The starting design was a nanobody directed at a SLAP domain-containing protein from Bacillaceae. The target sequence may represent one domain of that protein.

Target sequence: MTLLFEEKWDRTIAPRDRQMFQTIYEQNPIEKGRLKFVPVRAAFNHQGCVLASVCILNGTEDWLLQDRLLYYKEKDDVVAKERFTHDLIIPSMTAVPWTFIYHPNSFIQPPSLHNWDISL

Starting nanobody: QVQLVESGGGLVQAGGSLRLSCVVSGSISSDYEMGWYRQAPGKQRELVAAISSDGTTKYVDSVKGRFTISKDNAKKTVYLQMNSLKPEDTADYFCNLGSESNPFFNVWGQGTQVTVSS

The two are predicted to dock like this:
Amino acid sequence: MTLLFEEKWDRTIAPRDRQMFQTIYEQNPIEKGRLKFVPVRAAFNHQGCVLASVCILNGTEDWLLQDRLLYYKEKDDVVAKERFTHDLIIPSMTAVPWTFIYHPNSFIQPPSLHNWDISL
Amino acid sequence: QVQLVESGGGLVQAGGSLRLSCVVSGSISSDYEMGWYRQAPGKQRELVAAISSDGTTKYVDSVKGRFTISKDNAKKTVYLQMNSLKPEDTADYFCNLGSESNPFFNVWGQGTQVTVSS
Repeated sequence: MTLLFEEKWDRTIAPRDRQMFQTIYEQNPIEKGRLKFVPVRAAFNHQGCVLASVCILNGTEDWLLQDRLLYYKEKDDVVAKERFTHDLIIPSMTAVPWTFIYHPNSFIQPPSLHNWDISL
Repeated sequence: QVQLVESGGGLVQAGGSLRLSCVVSGSISSDYEMGWYRQAPGKQRELVAAISSDGTTKYVDSVKGRFTISKDNAKKTVYLQMNSLKPEDTADYFCNLGSESNPFFNVWGQGTQVTVSS
């Protein structure tokens, strides 16, 4: 139904990256009854954290990103898991870009950043 | 609104030195990383050096021992000291301010040209 940029994202994202998310949104229809995390980009920061950026597609009722355990997986192996709480409500039938940070103390095995996804 | 202004580029003989400066205007979060990138004609932009919010530095192998990145938080300025310059260092040099928490939060400067003659 819509692509929504959270306030800080909306102020900060470069026009080229905004267009990239628009393209991802157009290529990934929101499925009624399904919550999906479309992988966009993963990178390490200086501290060794994995910065996993996704487009969250919410086909369910309004979804609150509060106290959510999310798994970072590579080729079906759980590599990390962390519990997230943010001031974010994703309305029904709405896509929202987001970056999840996985800290090294959450790593079950070394991340490769290949063939990854995020799931509940 | 954050802006980055580079200066200090120019023409220099091989073996010479230059010091690039990048002044940041606007508000900066505490979780930023600053870096210098370069782009030679016909090539892709590459990282040269970066300095993290905690002061940790990294360098591309081709410049290790010759280039030094540093910052002055009071002046909101990052520097690239370039010594023992080689013709292959010829490029446009760009300052970058990036978030350590979100790879999509980036600001780029307009660039400053460095030309190293033999």

Residues are numbered sequentially along each chain, not by an antibody convention. All structures and binding outcomes here were computed, not measured.

The nanobody sat on the target mainly through CDR3. Its Phe104 lay among target Trp9, Asp17, Met20, Phe21, Arg41 and Ser53, between helices and strands, while its Phe105 rested against helical Lys8, Trp9 and Thr12. Binder Asn102 touched target Trp9 and hydrogen-bonded to Thr99, binder Pro103 met target Leu51, and the backbone of binder Glu100 hydrogen-bonded to target Asn45. From CDR2, Ser52 reached the target's loop residue His46. Each candidate carried one binder replacement and was compared with the best design so far.

Ser101Thr, in CDR3, left predicted affinity essentially unchanged. Serine had grazed target Leu51, Thr99 and Ile101, whereas threonine settled against Ile101. Its extra methyl group suited that aliphatic neighbor but brought no clear gain, and serine was retained.

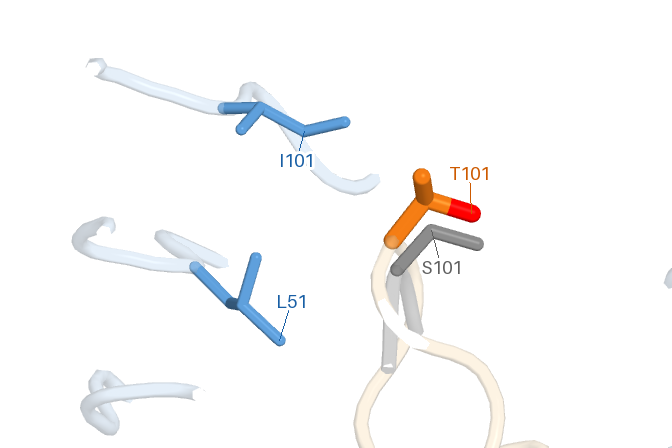
Ser101Thr beside target Leu51 and Ile101, with the old side chain in gray, the new one in orange and target residues in blue. These views use one predicted model apiece and draw its polar contacts as dashes; the description keeps to bonds found in a majority of the models.

Ser101Asn was predicted to strengthen binding. Asparagine also exchanged serine's glancing contacts for firmer contact with target Ile101. Because threonine had done so without benefit, that contact alone did not explain the gain, although the longer, planar amide may have fitted the space better. Asn101 was carried forward.

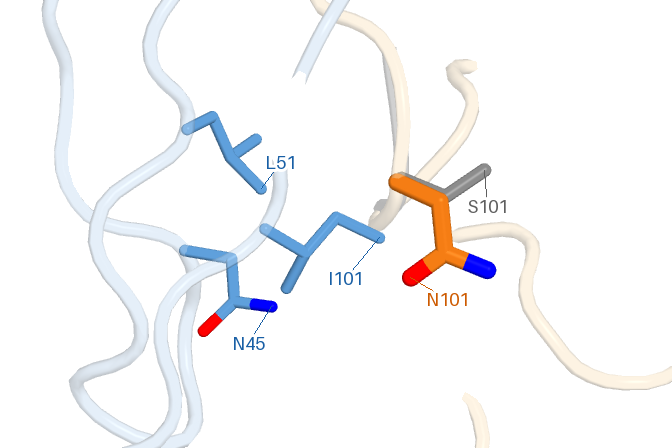
Ser101Asn with target Asn45, Leu51 and Ile101.

Phe104Ile, also in CDR3, gave a far poorer predicted binder. The phenyl ring had filled the site lined by target Trp9, Met20, Phe21 and their polar neighbors, and with isoleucine the complex could not be modelled reliably. A shorter, branched side chain probably could not reproduce the ring's fit, despite being hydrophobic.

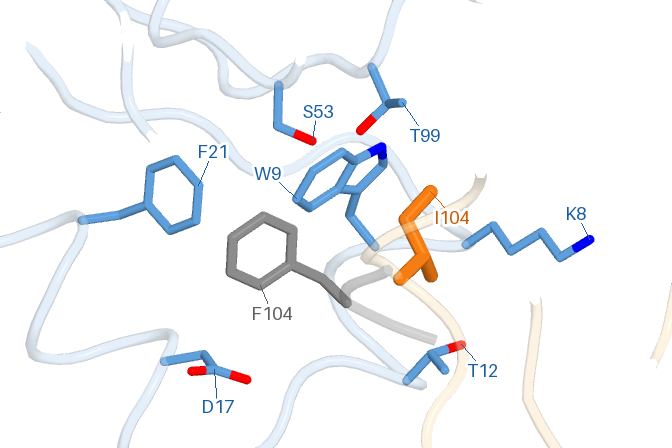
Phe104Ile overlaid on the earlier design's pose, with nearby target residues including Trp9, Asp17, Phe21 and Ser53.

With Asn106Leu, further along CDR3, predicted affinity was lower. Asparagine had brushed target Thr12, while leucine made no consistent contact. The replacement may have exposed a nonpolar group with nothing to bury it against, and it was not kept.

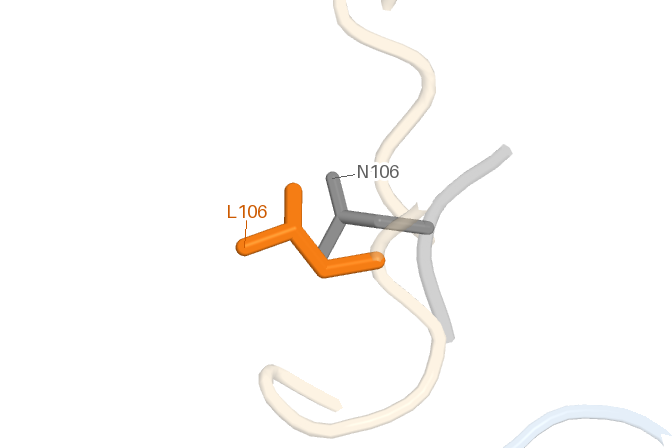
Asn106Leu, with no target residue close enough to be drawn.

Pro103Tyr, in CDR3, was predicted to boost binding. Proline had contacted only target Leu51, but the larger tyrosine spread across Ala43, Asn45 and Leu51 on the strands. Elsewhere, binder Gln1 and Val2 gained hydrogen bonds to the backbone of target Arg11, and binder Glu100 gained one to the backbone of His46, while binder Ser52 lost touch with His46. The gain could therefore have reflected both wider coverage and a resettling of the nanobody. Tyr103 joined Asn101 in the best design so far.

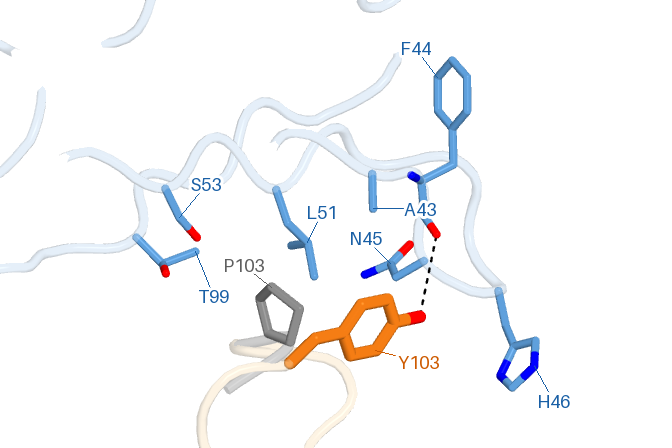
Pro103Tyr with nearby target residues including Ala43, Phe44, Asn45 and Leu51.

Lys58Asn, in CDR2, was predicted to weaken binding greatly. Lysine had only skimmed target His46, and the shorter, neutral asparagine had no lasting contact. The newly acquired bonds from binder Gln1 and Val2 to target Arg11, and from binder Glu100 to the His46 backbone, all disappeared. So faint a direct contact hardly explained the penalty, which suggested an indirect effect on how the nanobody sat.

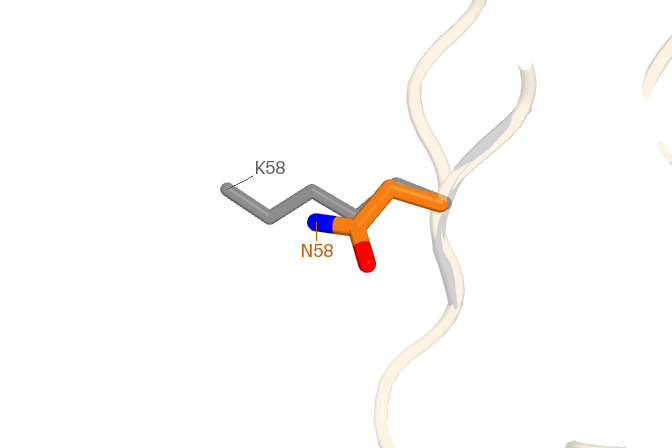
Lys58Asn, with the old binder overlaid on the new pose and no target residue within drawing distance.

For Glu33Ser, in CDR1, predicted affinity was much lower. Glutamate had made no persistent target contact, and serine lightly touched His46. Binder Tyr103 left target Asn45 and Leu51 to lie against and hydrogen-bond with Arg41, and binder Val2 lost its backbone bond to target Arg11. The cost seemed to lie in this rearrangement, and glutamate stayed.

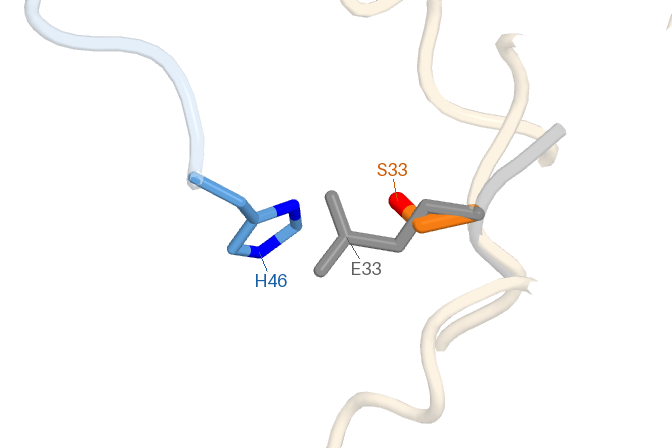
Glu33Ser near target His46, with the old binder overlaid on the new pose.

Gly98Lys, near the start of CDR3, produced a poorer predicted binder. Neither residue engaged the target consistently, but binder Glu100 lost its hydrogen bonds to target His46. A backbone bond between binder Asn106 and target Thr12, present in the best design so far, was also lost. Glycine may have allowed a loop shape that a long, charged side chain disturbed.

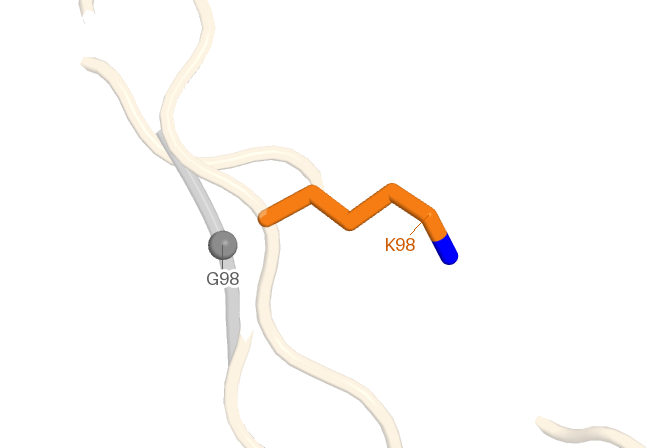
Gly98Lys, with no target residue near enough to appear.

Asn106Asp was predicted to diminish binding sharply. Aspartate lost asparagine's backbone bond to target Thr12, and the pose moved, breaking the bonds from binder Gln1 and Val2 to target Arg11 and from binder Glu100 to the His46 backbone. Since both leucine and the similarly sized aspartate fared worse, the neutral amide may have helped hold this stretch of CDR3 in place.

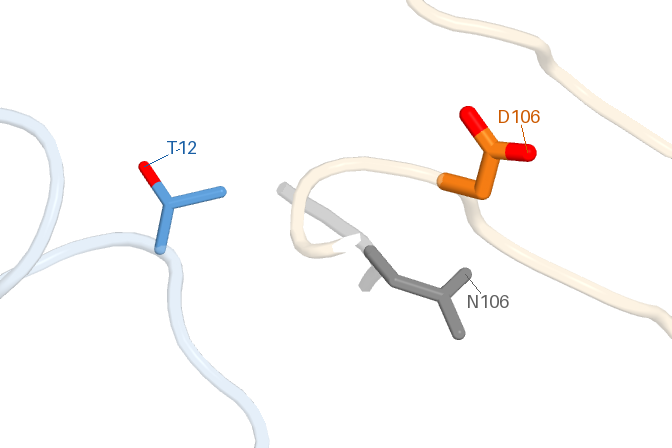
Asn106Asp beside target Thr12.

Phe104Tyr made predicted affinity far lower. Tyrosine preserved the ring that had nestled among target Trp9, Met20 and Phe21, yet no dependable binding pose emerged. The added hydroxyl may have been too long or too polar for the site. Together with the isoleucine result, this suggested a close match to phenylalanine's shape.

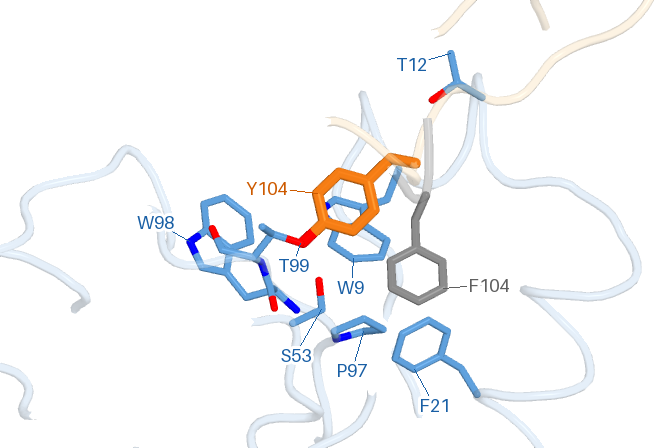
Phe104Tyr overlaid on the earlier design's pose, with nearby target residues including Trp9, Phe21, Ser53 and Thr99.

The Asn101Gly candidate was a much poorer predicted binder. It removed the side chain that had leaned on target Ile101, and the nanobody could no longer be placed with confidence. Serine had been tolerated despite its faint contacts, so glycine's added backbone flexibility may have mattered as well as the missing side chain.

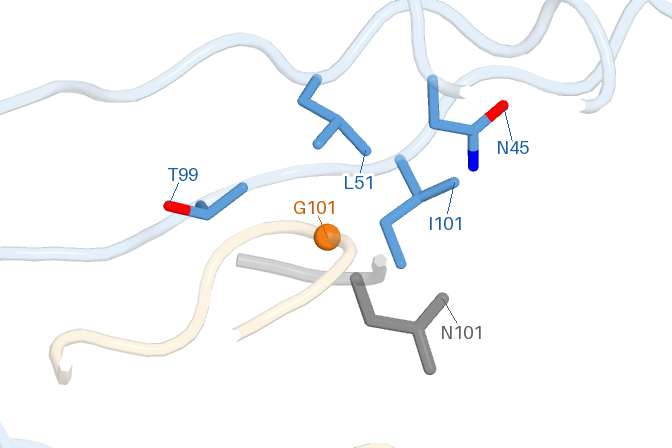
Asn101Gly overlaid on the earlier design's pose, with target Asn45, Leu51, Thr99 and Ile101.

Glu100Val, in CDR3, was predicted to weaken binding severely. Valine kept the backbone bond to target Asn45 and still touched His46, but could not replace glutamate's hydrogen bonds to the His46 side chain and backbone. The binder's bonds to target Arg11 and Thr12 also vanished, while its Tyr103 gained contact with target Arg41. The carboxylate apparently anchored this edge of the interface in a way nonpolar contact could not.

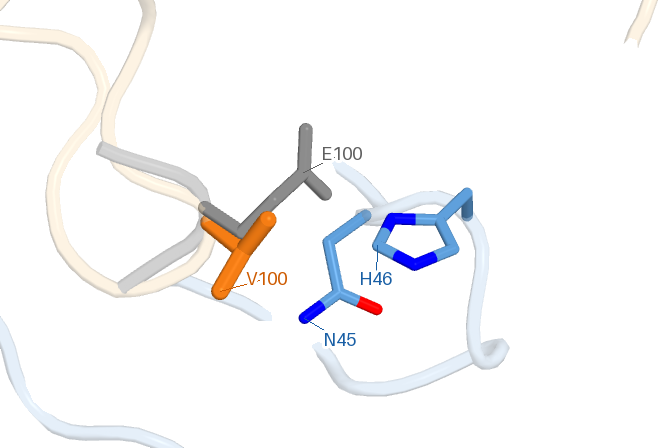
Glu100Val with target Asn45 and His46.

With Gly26Asp, in CDR1, predicted affinity was higher. Glycine had made no regular contact, whereas aspartate formed a salt bridge with Arg11 on a target helix. The new carboxylate complemented the positive side chain of a residue whose backbone the nanobody already held, which plausibly accounted for the gain. Asp26 was carried forward with Asn101 and Tyr103.

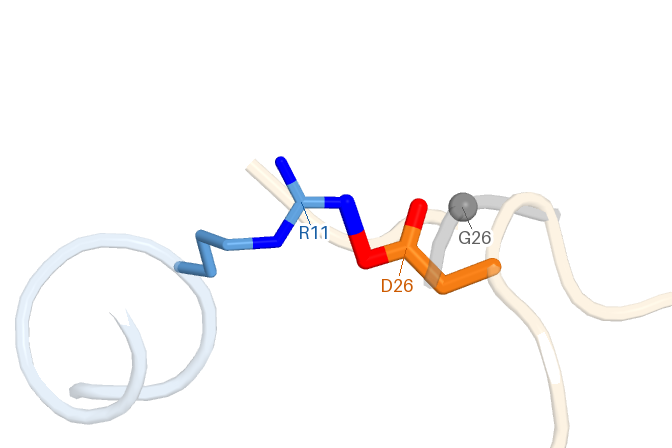
Gly26Asp beside target Arg11.

Glu33Ser, now made in the design containing Asp26, had little effect on predicted affinity. Neither side chain maintained contact with the target, and the earlier rearrangement did not recur. The added salt bridge may have made the pose more tolerant. Glu33 was retained.

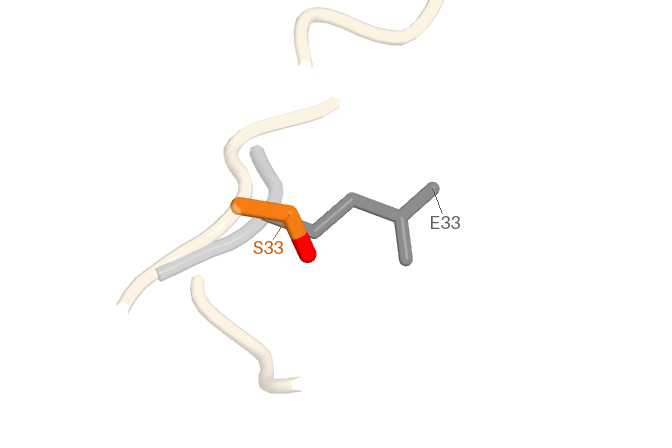
Glu33Ser in the Asp26 background, with no target residue close enough to be shown.

Tyr32Ile, in CDR1, was predicted to diminish binding drastically. In the best design so far, tyrosine lay against target Thr12, and with isoleucine no trustworthy pose was obtained. The broad aromatic ring may have both covered the helix and supported the neighboring binder loops, roles that a compact, branched residue would fill poorly.

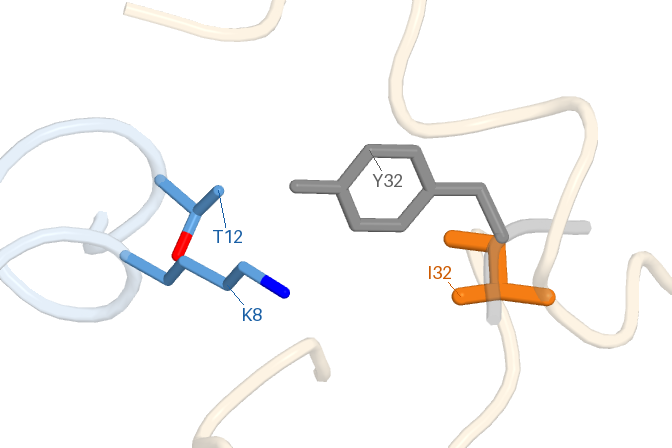
Tyr32Ile with target Lys8 and Thr12.

Tyr103Pro restored the original residue and gave a comparable predicted binder. Tyrosine had covered target Ala43, Asn45 and Leu51 and hydrogen-bonded to the Phe44 backbone, while proline only grazed Arg41, Leu51, Ser53 and Thr99. Binder Glu100 lost its bond to target Asn45, and binder Asn102 no longer rested against target Thr99. However, binder Asn101 gained a hydrogen bond to Asn45, perhaps compensating. Tyrosine was kept, although its earlier advantage appeared to depend on context.

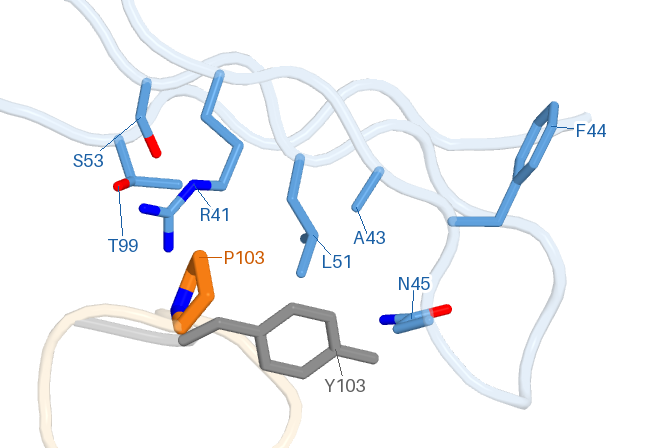
Tyr103Pro with nearby target residues including Ala43, Phe44, Asn45 and Leu51.

When Gly98Lys was made in the presence of Asp26, predicted affinity was again lower. As before, neither residue held a target contact, and binder Glu100 lost a hydrogen bond to target His46. Binder Tyr32 also shifted from target Thr12 to Lys8, and binder Asp31 lost a salt bridge with Lys8. Both lysine candidates thus pointed to an indirect disturbance of the loops.

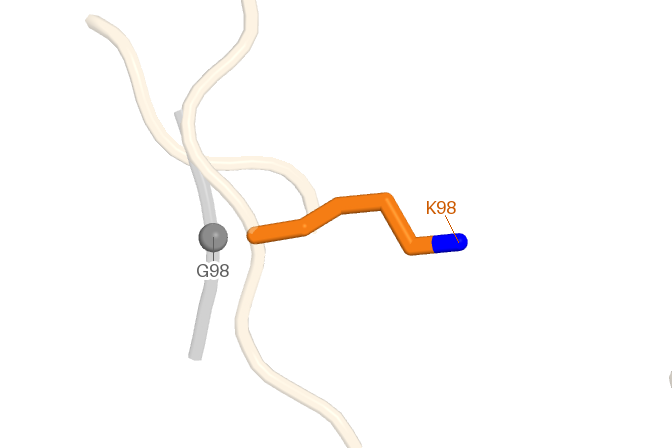
Gly98Lys in the Asp26 background, with no target residue within drawing distance.

Ser52Thr, in CDR2, neither raised nor lowered predicted affinity appreciably. Serine no longer reached the target consistently, and neither did threonine, so the extra methyl group had nothing to engage. Serine was retained.

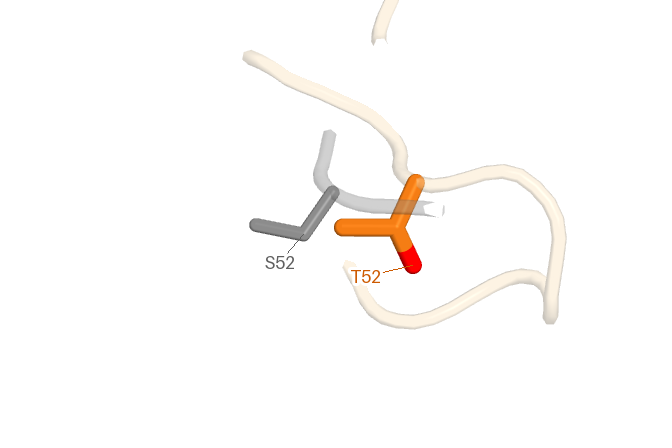
Ser52Thr, with no target residue near enough to be drawn.

The best design overall combined Gly26Asp, Ser101Asn and Pro103Tyr. It was a far better predicted binder than the starting nanobody, and its interface was modelled with confidence.

Final nanobody: QVQLVESGGGLVQAGGSLRLSCVVSDSISSDYEMGWYRQAPGKQRELVAAISSDGTTKYVDSVKGRFTISKDNAKKTVYLQMNSLKPEDTADYFCNLGSENNYFFNVWGQGTQVTVSS

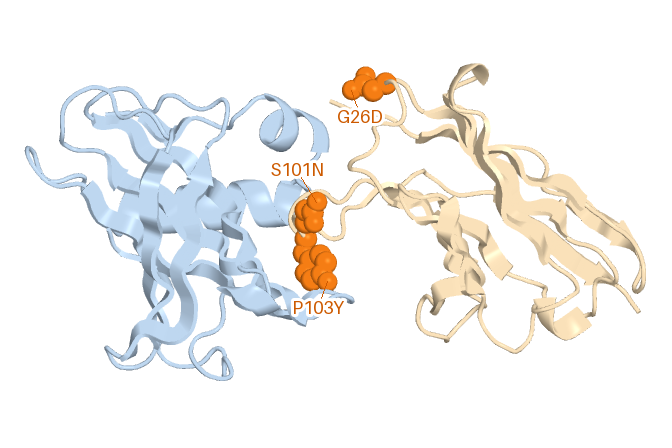
The final complex, with the target in pale blue, the binder in pale orange and side chains that differ from the start as orange spheres.

The predictions favored a CDR3-centered interface, with binder Phe104 fitted among target Trp9, Met20 and Phe21. Binder Phe105 and Asn102 flanked it in the models, although neither was varied. Around this core, they favored glutamate at binder position 100 to hydrogen-bond with target His46, asparagine at 101 against target Ile101, and tyrosine at 32 and asparagine at 106 beside target Thr12. Acidic binder residues complemented the basic target helix, with Asp26 pairing with Arg11 and the untested Asp31 with Lys8. Tyrosine at 103 covered the target strands, but proline served about as well once Asp26 was present.

The predictions disfavored isoleucine or tyrosine at binder position 104, isoleucine at 32, valine at 100, glycine at 101, and leucine or aspartate at 106. They also favored keeping binder Gly98 and Lys58, and in one background Glu33, residues that scarcely met the target but seemed to help position those that did.